# Mutations in an antibody Fv against a DPANN bis(5'-nucleosyl)-tetraphosphatase

Target, asymmetrical bis(5'-nucleosyl)-tetraphosphatase: MERSAGMVLFRERNGKREYLLLHYNYKSEYWGLAKGLIEKDESEEDTALRETKEETGLEKIEFVNGFKNKIGYFLKREEKVIYKEVIWFLGKVSDENDGKVSEEHDKLGWFSYEETLKMMKFKKDRSMVVKAEKFLKNK

Starting Fv: VH: EVKLVESGGGLVKPGGSLKLSCTASGITNKFKRMSWVRQIPEKRLEWVASIGFKDRAYYPDSVKGRFTISRDNVRNILYLQMSSLRSEDTALYYCARGKRLSYWGQGTLVTVSS VL: DIVMTQAAFSNPVTLGTSASISCRSTKSLLGDDGNYRLYWYLQKPGQSPQLLIYQGSNLASGVPDRFSSSGSGTDFTLRISRVEAEDVGVYYCAQLFQYPITFGGGTKLEIK

Folding the sequences together gives this model.
């Protein structure tokens, strides 16, 4: 079983909510959320923060209480079927800068709710942004 | 431009200790993973240590308990404290940056010999 | 540990022709995003290693498009079209799928 954690990141600028996406320059290029494998003796929360800070350089990230969503699915690793589990958190960014993916040529961008949904490739990831927006509107 | 410069290599007797340094410049994200990788001349590359988020360190079994990776994020210096050195630790030690090992220094030579 | 295997030498090539370098892993390097956690590095004579290919087939910054990488599962090939004199050196594959990070033994590219 593989376990990962990640974070939906948002900020409030000029009265508008924006979400952060990372551009992955792989064979089938896509925009997505920061996530990664939970390492030995690492909490789900620390994993989400680690991946986010490593990929974006953002420093001022505050967890939104009450948002924690788990998704699970099966995938085939050659001859084996593996159960994959991803724990999603929601984080508010108060950094004044936009963040910077850095020297490794990935890109990042801040997008409106509607733009974010249009750009994201994977339905499961899009569903997390939908849940985040709904959660934030009910506060 | 990212630039990595190693120092602190030299000749040391078996059982001895040595501390390597790597100064990083041109970096924009202080949270990126940093690593040490060593190479016996004209032989394979061997990963030695990595340091990442909250200075969490990772080591292969071959050096675990003998080597300690650390860093000074204010001065952008990466360290490798080596102890209980053995002849098989003789190598050129490279500093590398990123989880893709995207940037490498020139290396500093460590020789462990009687 | 994941063992990465390469032949020590490629067949010598004539400048301007193509070369292929193989790499094999003892475990599938396929990630959940469909990309392989396979990396290629070139070490030119007297220099430190430099990244050529990341996550299976992506060219690192500044690497000419005459370099490409393909493969599936556990078998990977680096291809160099129109080999130039500056391509001489040792090519290493590596897996960054799991700790410990492991490298192949390197394949030396030779020019006739």
């Amino acid at each position: 079983m593989e376990r990962s954690a990640g974070m939906v990141l948002f900020r409030e600028r000029n009265g508008k909510r924006e979400y952060l996406l990372l551009h992955y320059n792989y064979k089938s290029e896509y925009w997505g959320l920061a996530k990664g494998l939970i390492e030995k003796d690492e909490s789900e929360e620390d994993t989400a923060l680690r991946e986010t800070k490593e990929e974006t350089g953002l420093e001022k990230i505050e967890f939104v209480n009450g948002f924690k969503n788990k998704i699970g699915y099966f995938l085939k690793r050659e001859e084996k079927v593996i159960y994959k589990e991803v724990i999603w958190f929601l984080g508010k960014v108060s950094d004044e800068n936009d963040g910077k993916v850095s020297e490794e040529h990935d890109k990042l961008g801040w997008f409106s709710y509607e733009e974010t949904l249009k750009m994201m490739k994977f339905k499961k990831d899009r569903s997390m942004v939908v849940k985040a927006e709904k959660f934030l509107k009910n506060k | 431009e990212v630039k990595l410069v190693e120092s602190g290599g030299g000749l040391v007797k078996p059982g001895g200790s040595l501390k390597l340094s790597c100064t990083a410049s041109g970096i924009t994200n202080k949270f990126k993973r940093m690593s040490w990788v060593r190479q016996i001349p004209e032989k394979r590359l061997e990963w030695v240590a990595s340091i990442g988020f909250k200075d969490r360190a990772y080591y292969p079994d071959s050096v675990k308990g003998r080597f300690t990776i650390s860093r000074d994020n204010v001065r952008n210096i990466l360290y490798l404290q080596m102890s209980s050195l053995r002849s098989e630790d003789t190598a050129l030690y490279y500093c590398a940056r990123g989880k893709r090992l995207s940037y490498w220094g020139q290396g500093t030579l460590v020789t462990v010999s009687s | 540990d994941i063992v990465m295997t390469q032949a020590a030498f490629s067949n010598p090539v004539t400048l301007g022709t193509s070369a292929s370098i193989s790499c094999r892993s003892t475990k599938s390097l396929l990630g959940d995003d469909g990309n392989y956690r396979l990396y290629w590095y070139l070490q030119k004579p007297g220099q430190s290693p430099q990244l050529l290919i990341y996550q299976g087939s992506n060219l690192a910054s500044g690497v000419p498009d005459r370099f490409s990488s393909s493969g599936s599962g556990t078998d990977f090939t680096l291809r160099i079209s129109r080999v130039e004199a500056e391509d001489v050196g040792v090519y290493y594959c590596a897996q960054l799928f799991q700790y410990p990070i492991t490298f192949g033994g390197g394949t030396k590219l030779e020019i006739k």

The site was rich in acidic residues. It covered a helix spanning D46 to T56, neighboring loops carrying E39, E59, E103 and E104, and a flank including Y26 and R77.

Binder residues are marked HC (heavy chain) or LC (light chain), and unmarked residues belong to the target. Numbering is sequential along each chain. All structures and binding effects here were computed, and none was measured experimentally.

## Trial 1: HC R to M at position 100, LC L to D at position 30

With these CDR-H3 and CDR-L1 mutations, the Fv was predicted to bind more tightly than the starting design, and both were kept. HC R100 had formed a salt bridge with D106 and a hydrogen bond to the E104 backbone, whereas methionine rested against E103 and E104. LC D30 lay against R77, replacing a backbone hydrogen bond, and new salt bridges joined LC D32 to R77 and LC R37 to E2. Extra negative charge may have suited R77, but neither mutation was tested alone.

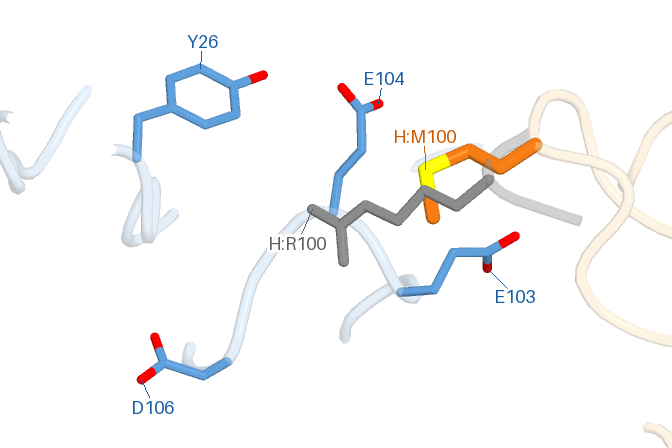
HC R to M at position 100, with the old side chain gray, the new one orange, and target residues including E103, E104 and D106 blue. Here and below, any dashes link polar atoms that lie close in one sampled model; the text counts only contacts that most of the models share.

## Trial 2: HC F to H at position 31, LC Y to F at position 36

The calculation disfavored this pair. In CDR-H1, HC F31 had covered K53, G57 and E59, while histidine only hydrogen-bonded to E59. Nearby HC N29 lost its bonds to the K53 and E54 backbone. LC position 36 made no lasting contact either way, so the smaller, more polar HC ring was the likelier cause.

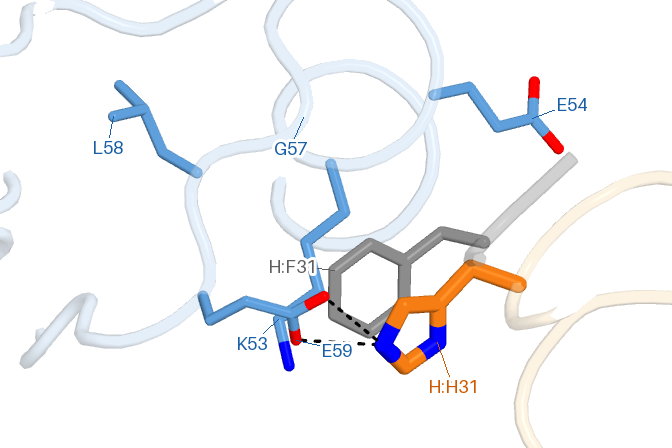
HC F to H at position 31, near K53, G57 and E59.

## Trial 3: HC F to L at position 53, HC G to K at position 98

This variant was expected to be a much weaker binder. HC F53 in CDR-H2 had lain across D46, L49 and R50, and HC G98 in CDR-H3 had grazed E103. The variant could not be placed reliably, leaving lost aromatic surface and crowding by lysine as conjectures.

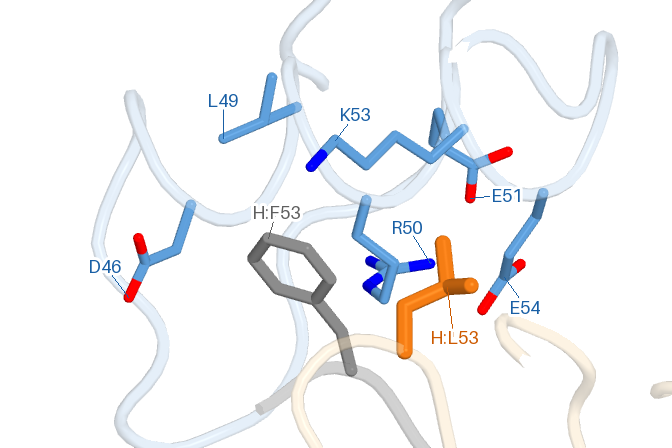
HC F to L at position 53, overlaid on the earlier pose beside D46, L49 and R50.

## Trial 4: HC R to Q at position 33, HC F to P at position 53

Together these mutations were predicted to be strongly deleterious. HC R33 in CDR-H1 had paired with E39 and E54, which required a charge that glutamine lacks. Proline removed the ring facing the helix and may have distorted CDR-H2. No dependable binding geometry emerged, and the two effects could not be separated.

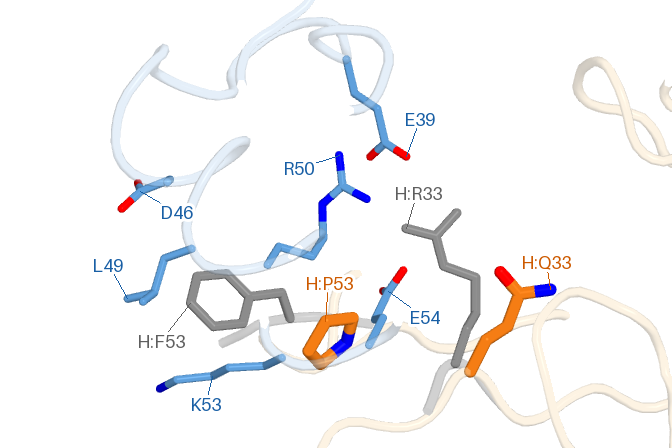
HC R to Q at position 33 and F to P at position 53, with E39, L49, R50 and E54.

## Trial 5: HC Y to I at position 58

This CDR-H2 mutation was predicted to be neutral and was not kept. Isoleucine could not repeat the tyrosine's hydrogen bond to E39, and HC R56 lost its bond to the D41 backbone. Both bonds therefore seemed dispensable.

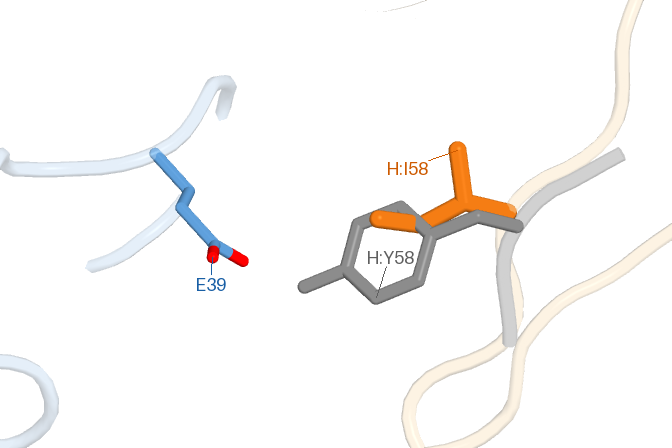
HC Y to I at position 58, beside E39.

## Trial 6: HC K to P at position 32, LC D to E at position 30

The double mutant was predicted to bind far more weakly. LC E30 gained a salt bridge with R77, but in CDR-H1 proline gave up the lysine's contact with S102 and salt bridge with E103. HC F31 also lost touch with G57. Proline may have bent the loop unfavorably, although its effect was not isolated.

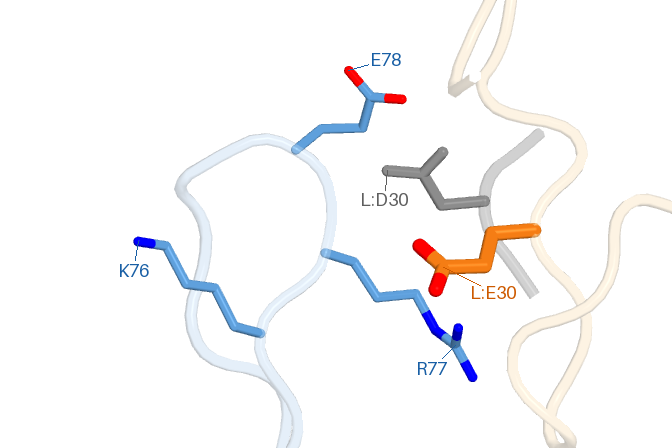
LC D to E at position 30, near K76, R77 and E78.

## Trial 7: HC F to Y at position 31

Tyrosine here was disfavored by the calculation. It added a hydrogen bond to E59 but lost contact with G57, and HC N29 again lost its bonds to the helix backbone. Together with the histidine result, this suggested that a nonpolar ring seated the loop better than one bonding to E59.

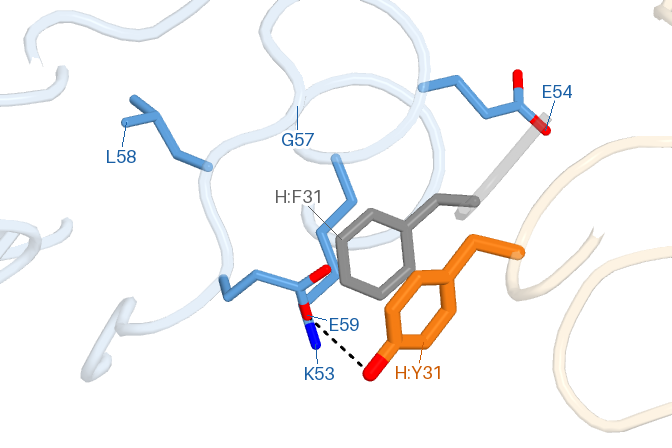
HC F to Y at position 31, with K53, E54, G57 and E59.

## Trial 8: LC Q to T at position 55

Predicted binding was essentially unchanged, and this CDR-L2 mutation was dropped. Glutamine had hydrogen-bonded to Y26 and E104, while the shorter threonine simply leaned on Y26. Those bonds apparently contributed little net benefit.

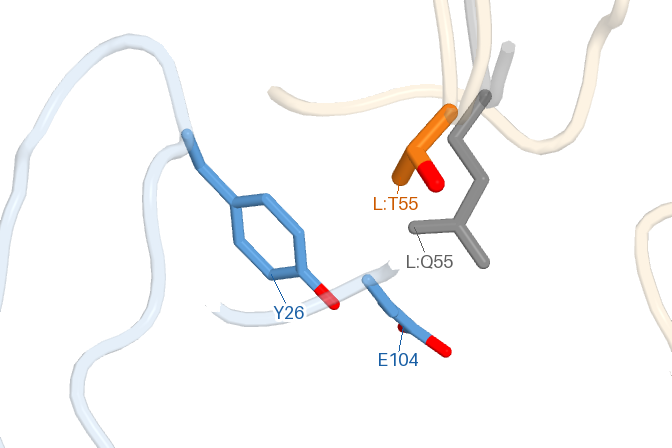
LC Q to T at position 55, near Y26 and E104.

## Trial 9: HC G to R at position 52

This CDR-H2 mutation was predicted to be beneficial and joined the best design so far. Glycine had made no stable contact, whereas arginine formed salt bridges with E39, E51 and E54 and lay against R50. HC R33 gave up its bridge to E39, and HC F53 gained contact with K53. A long, positive side chain in this acidic cluster probably outweighed repulsion from R50.

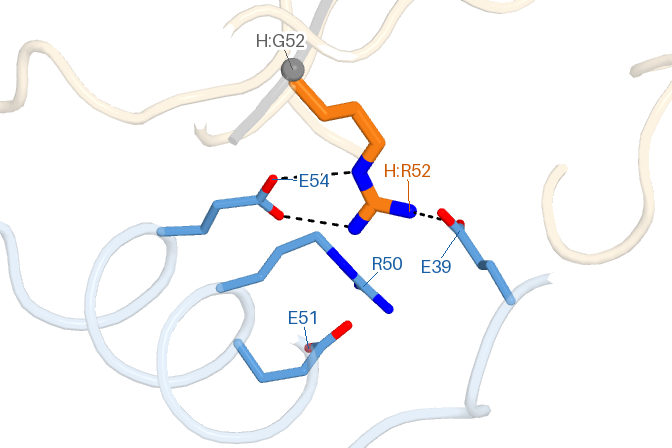
HC G to R at position 52, among E39, R50, E51 and E54.

## Trial 10: HC K to Y at position 32, LC N to I at position 35

A much weaker binder was expected from this pair. HC K32, by then paired with E104, gave way to a ring against S102 and E103, while LC I35 in CDR-L1 preserved contact with Y26. Salt bridges from HC R52 to E51 and LC R37 to E2 disappeared. Either mutation could have unsettled the wider interface.

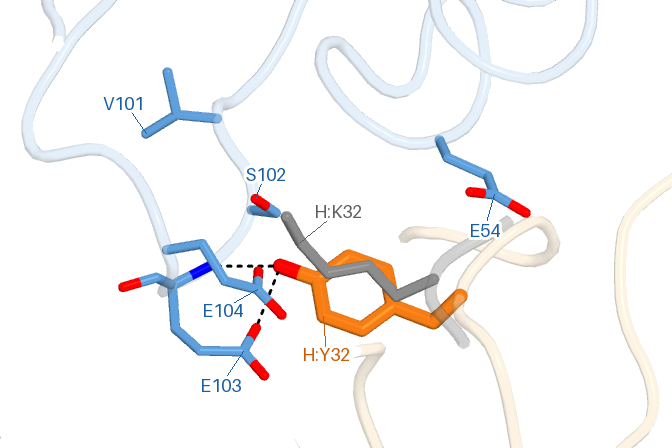
HC K to Y at position 32, beside S102, E103 and E104.

## Trial 11: HC R to H at position 97

The calculation showed no clear preference, so arginine stayed. This CDR-H3 residue had only brushed E103 and E104, and histidine made no persistent contact. With so slight a role, the charge presumably offered little to lose.

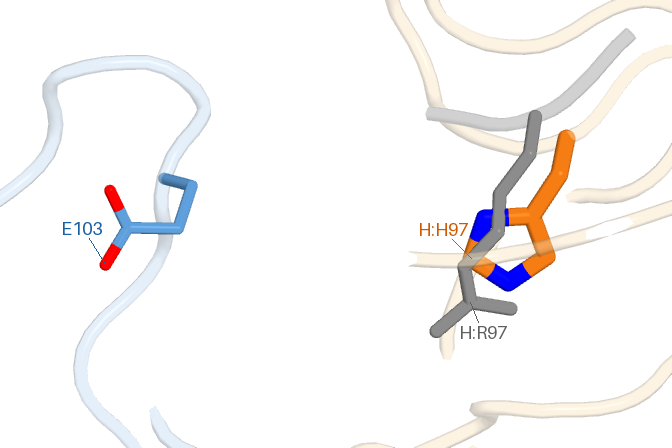
HC R to H at position 97, near E103.

## Trial 12: LC K to Y at position 27

This CDR-L1 variant was predicted to bind about equally well and was not adopted. Lysine had skimmed E78 and tyrosine did not engage the target, consistent with a peripheral position.

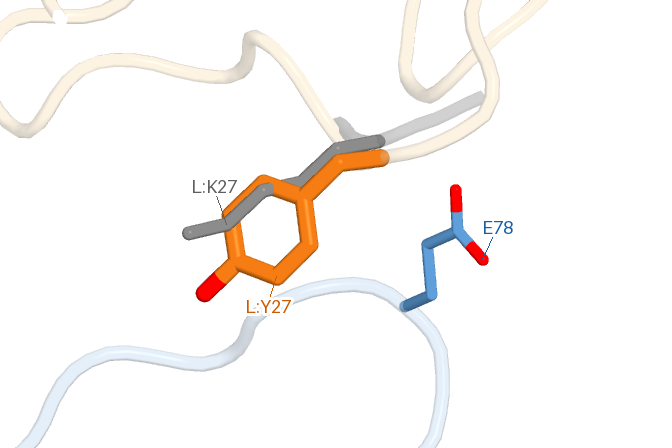
LC K to Y at position 27, near E78.

## Trial 13: HC K to N at position 32

Asparagine was predicted to be neutral, and lysine was retained. A hydrogen bond to E103 replaced the E104 salt bridge, and HC N29 gained a bond to the K100 backbone. Charge loss alone thus seemed unlikely to explain trials 6 and 10, leaving side-chain shape or the accompanying LC mutations as candidates.

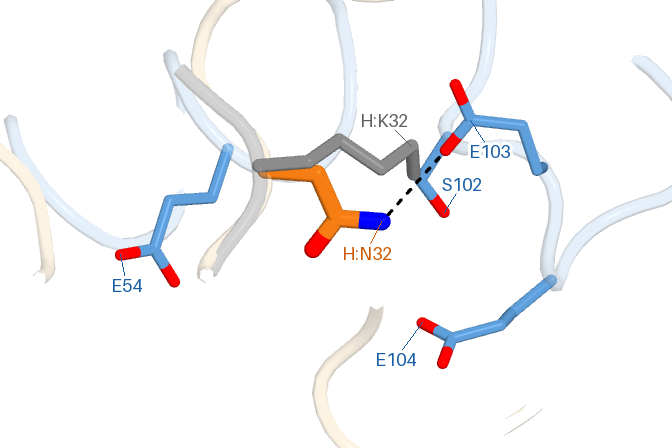
HC K to N at position 32, with E103 and E104.

## Trial 14: HC N to S at position 29, LC Y to F at position 54

These CDR-H1 and framework mutations were predicted to be deleterious. Serine lost the asparagine's hydrogen bond to the E54 backbone. Phenylalanine lost the tyrosine's bond to the N25 backbone and its contact with H105. Either loss could have mattered.

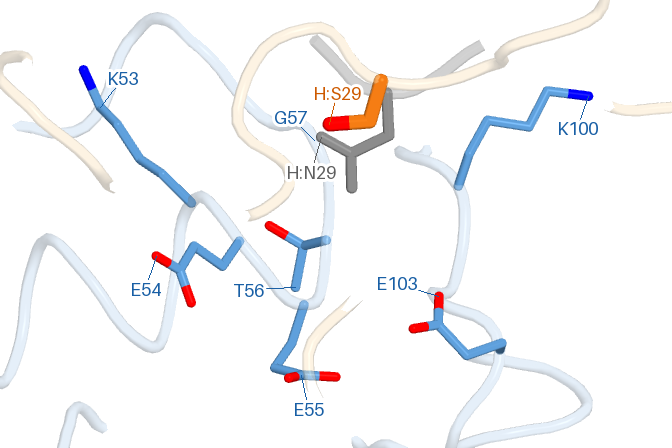
HC N to S at position 29, near K53, E54 and G57.

## Final design: mutations at HC 52, HC 100 and LC 30

The best design overall combined the mutations of trials 1 and 9. It was predicted to bind far more tightly than the start, with moderate confidence in the modelled interface.

Final Fv: VH: EVKLVESGGGLVKPGGSLKLSCTASGITNKFKRMSWVRQIPEKRLEWVASIRFKDRAYYPDSVKGRFTISRDNVRNILYLQMSSLRSEDTALYYCARGKMLSYWGQGTLVTVSS VL: DIVMTQAAFSNPVTLGTSASISCRSTKSLDGDDGNYRLYWYLQKPGQSPQLLIYQGSNLASGVPDRFSSSGSGTDFTLRISRVEAEDVGVYYCAQLFQYPITFGGGTKLEIK

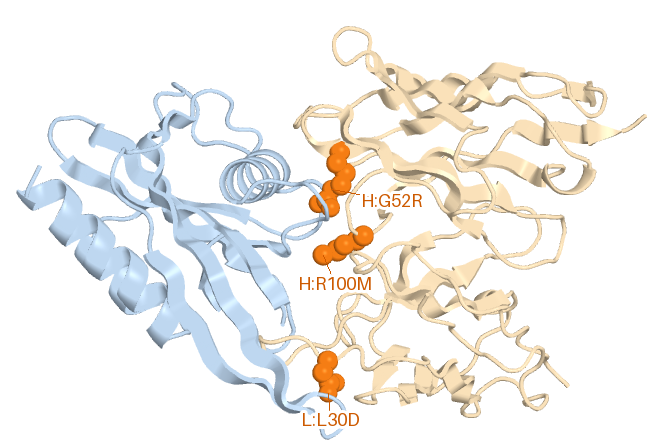
The final complex, with the target pale blue, the binder pale orange and the mutated side chains as orange spheres.

The predictions most clearly favored arginine at HC 52, reaching E39, E51 and E54. They also favored methionine at HC 100 together with aspartate at LC 30, although only the aspartate remained in steady target contact. At HC 31, phenylalanine was preferred over more polar rings. Paired mutations gave less direct support for an aromatic ring at HC 53 against the helix, and for side chains at HC 29 and LC 54 that hydrogen-bond to the target backbone.

HC 58, HC 97, LC 27 and LC 55 tolerated the replacements tried, and HC 32 accepted lysine or asparagine. The calculations argued against combinations that put proline or tyrosine at HC 32 or removed HC F53, and against gaining a polar contact at the expense of the CDR-H1 fit.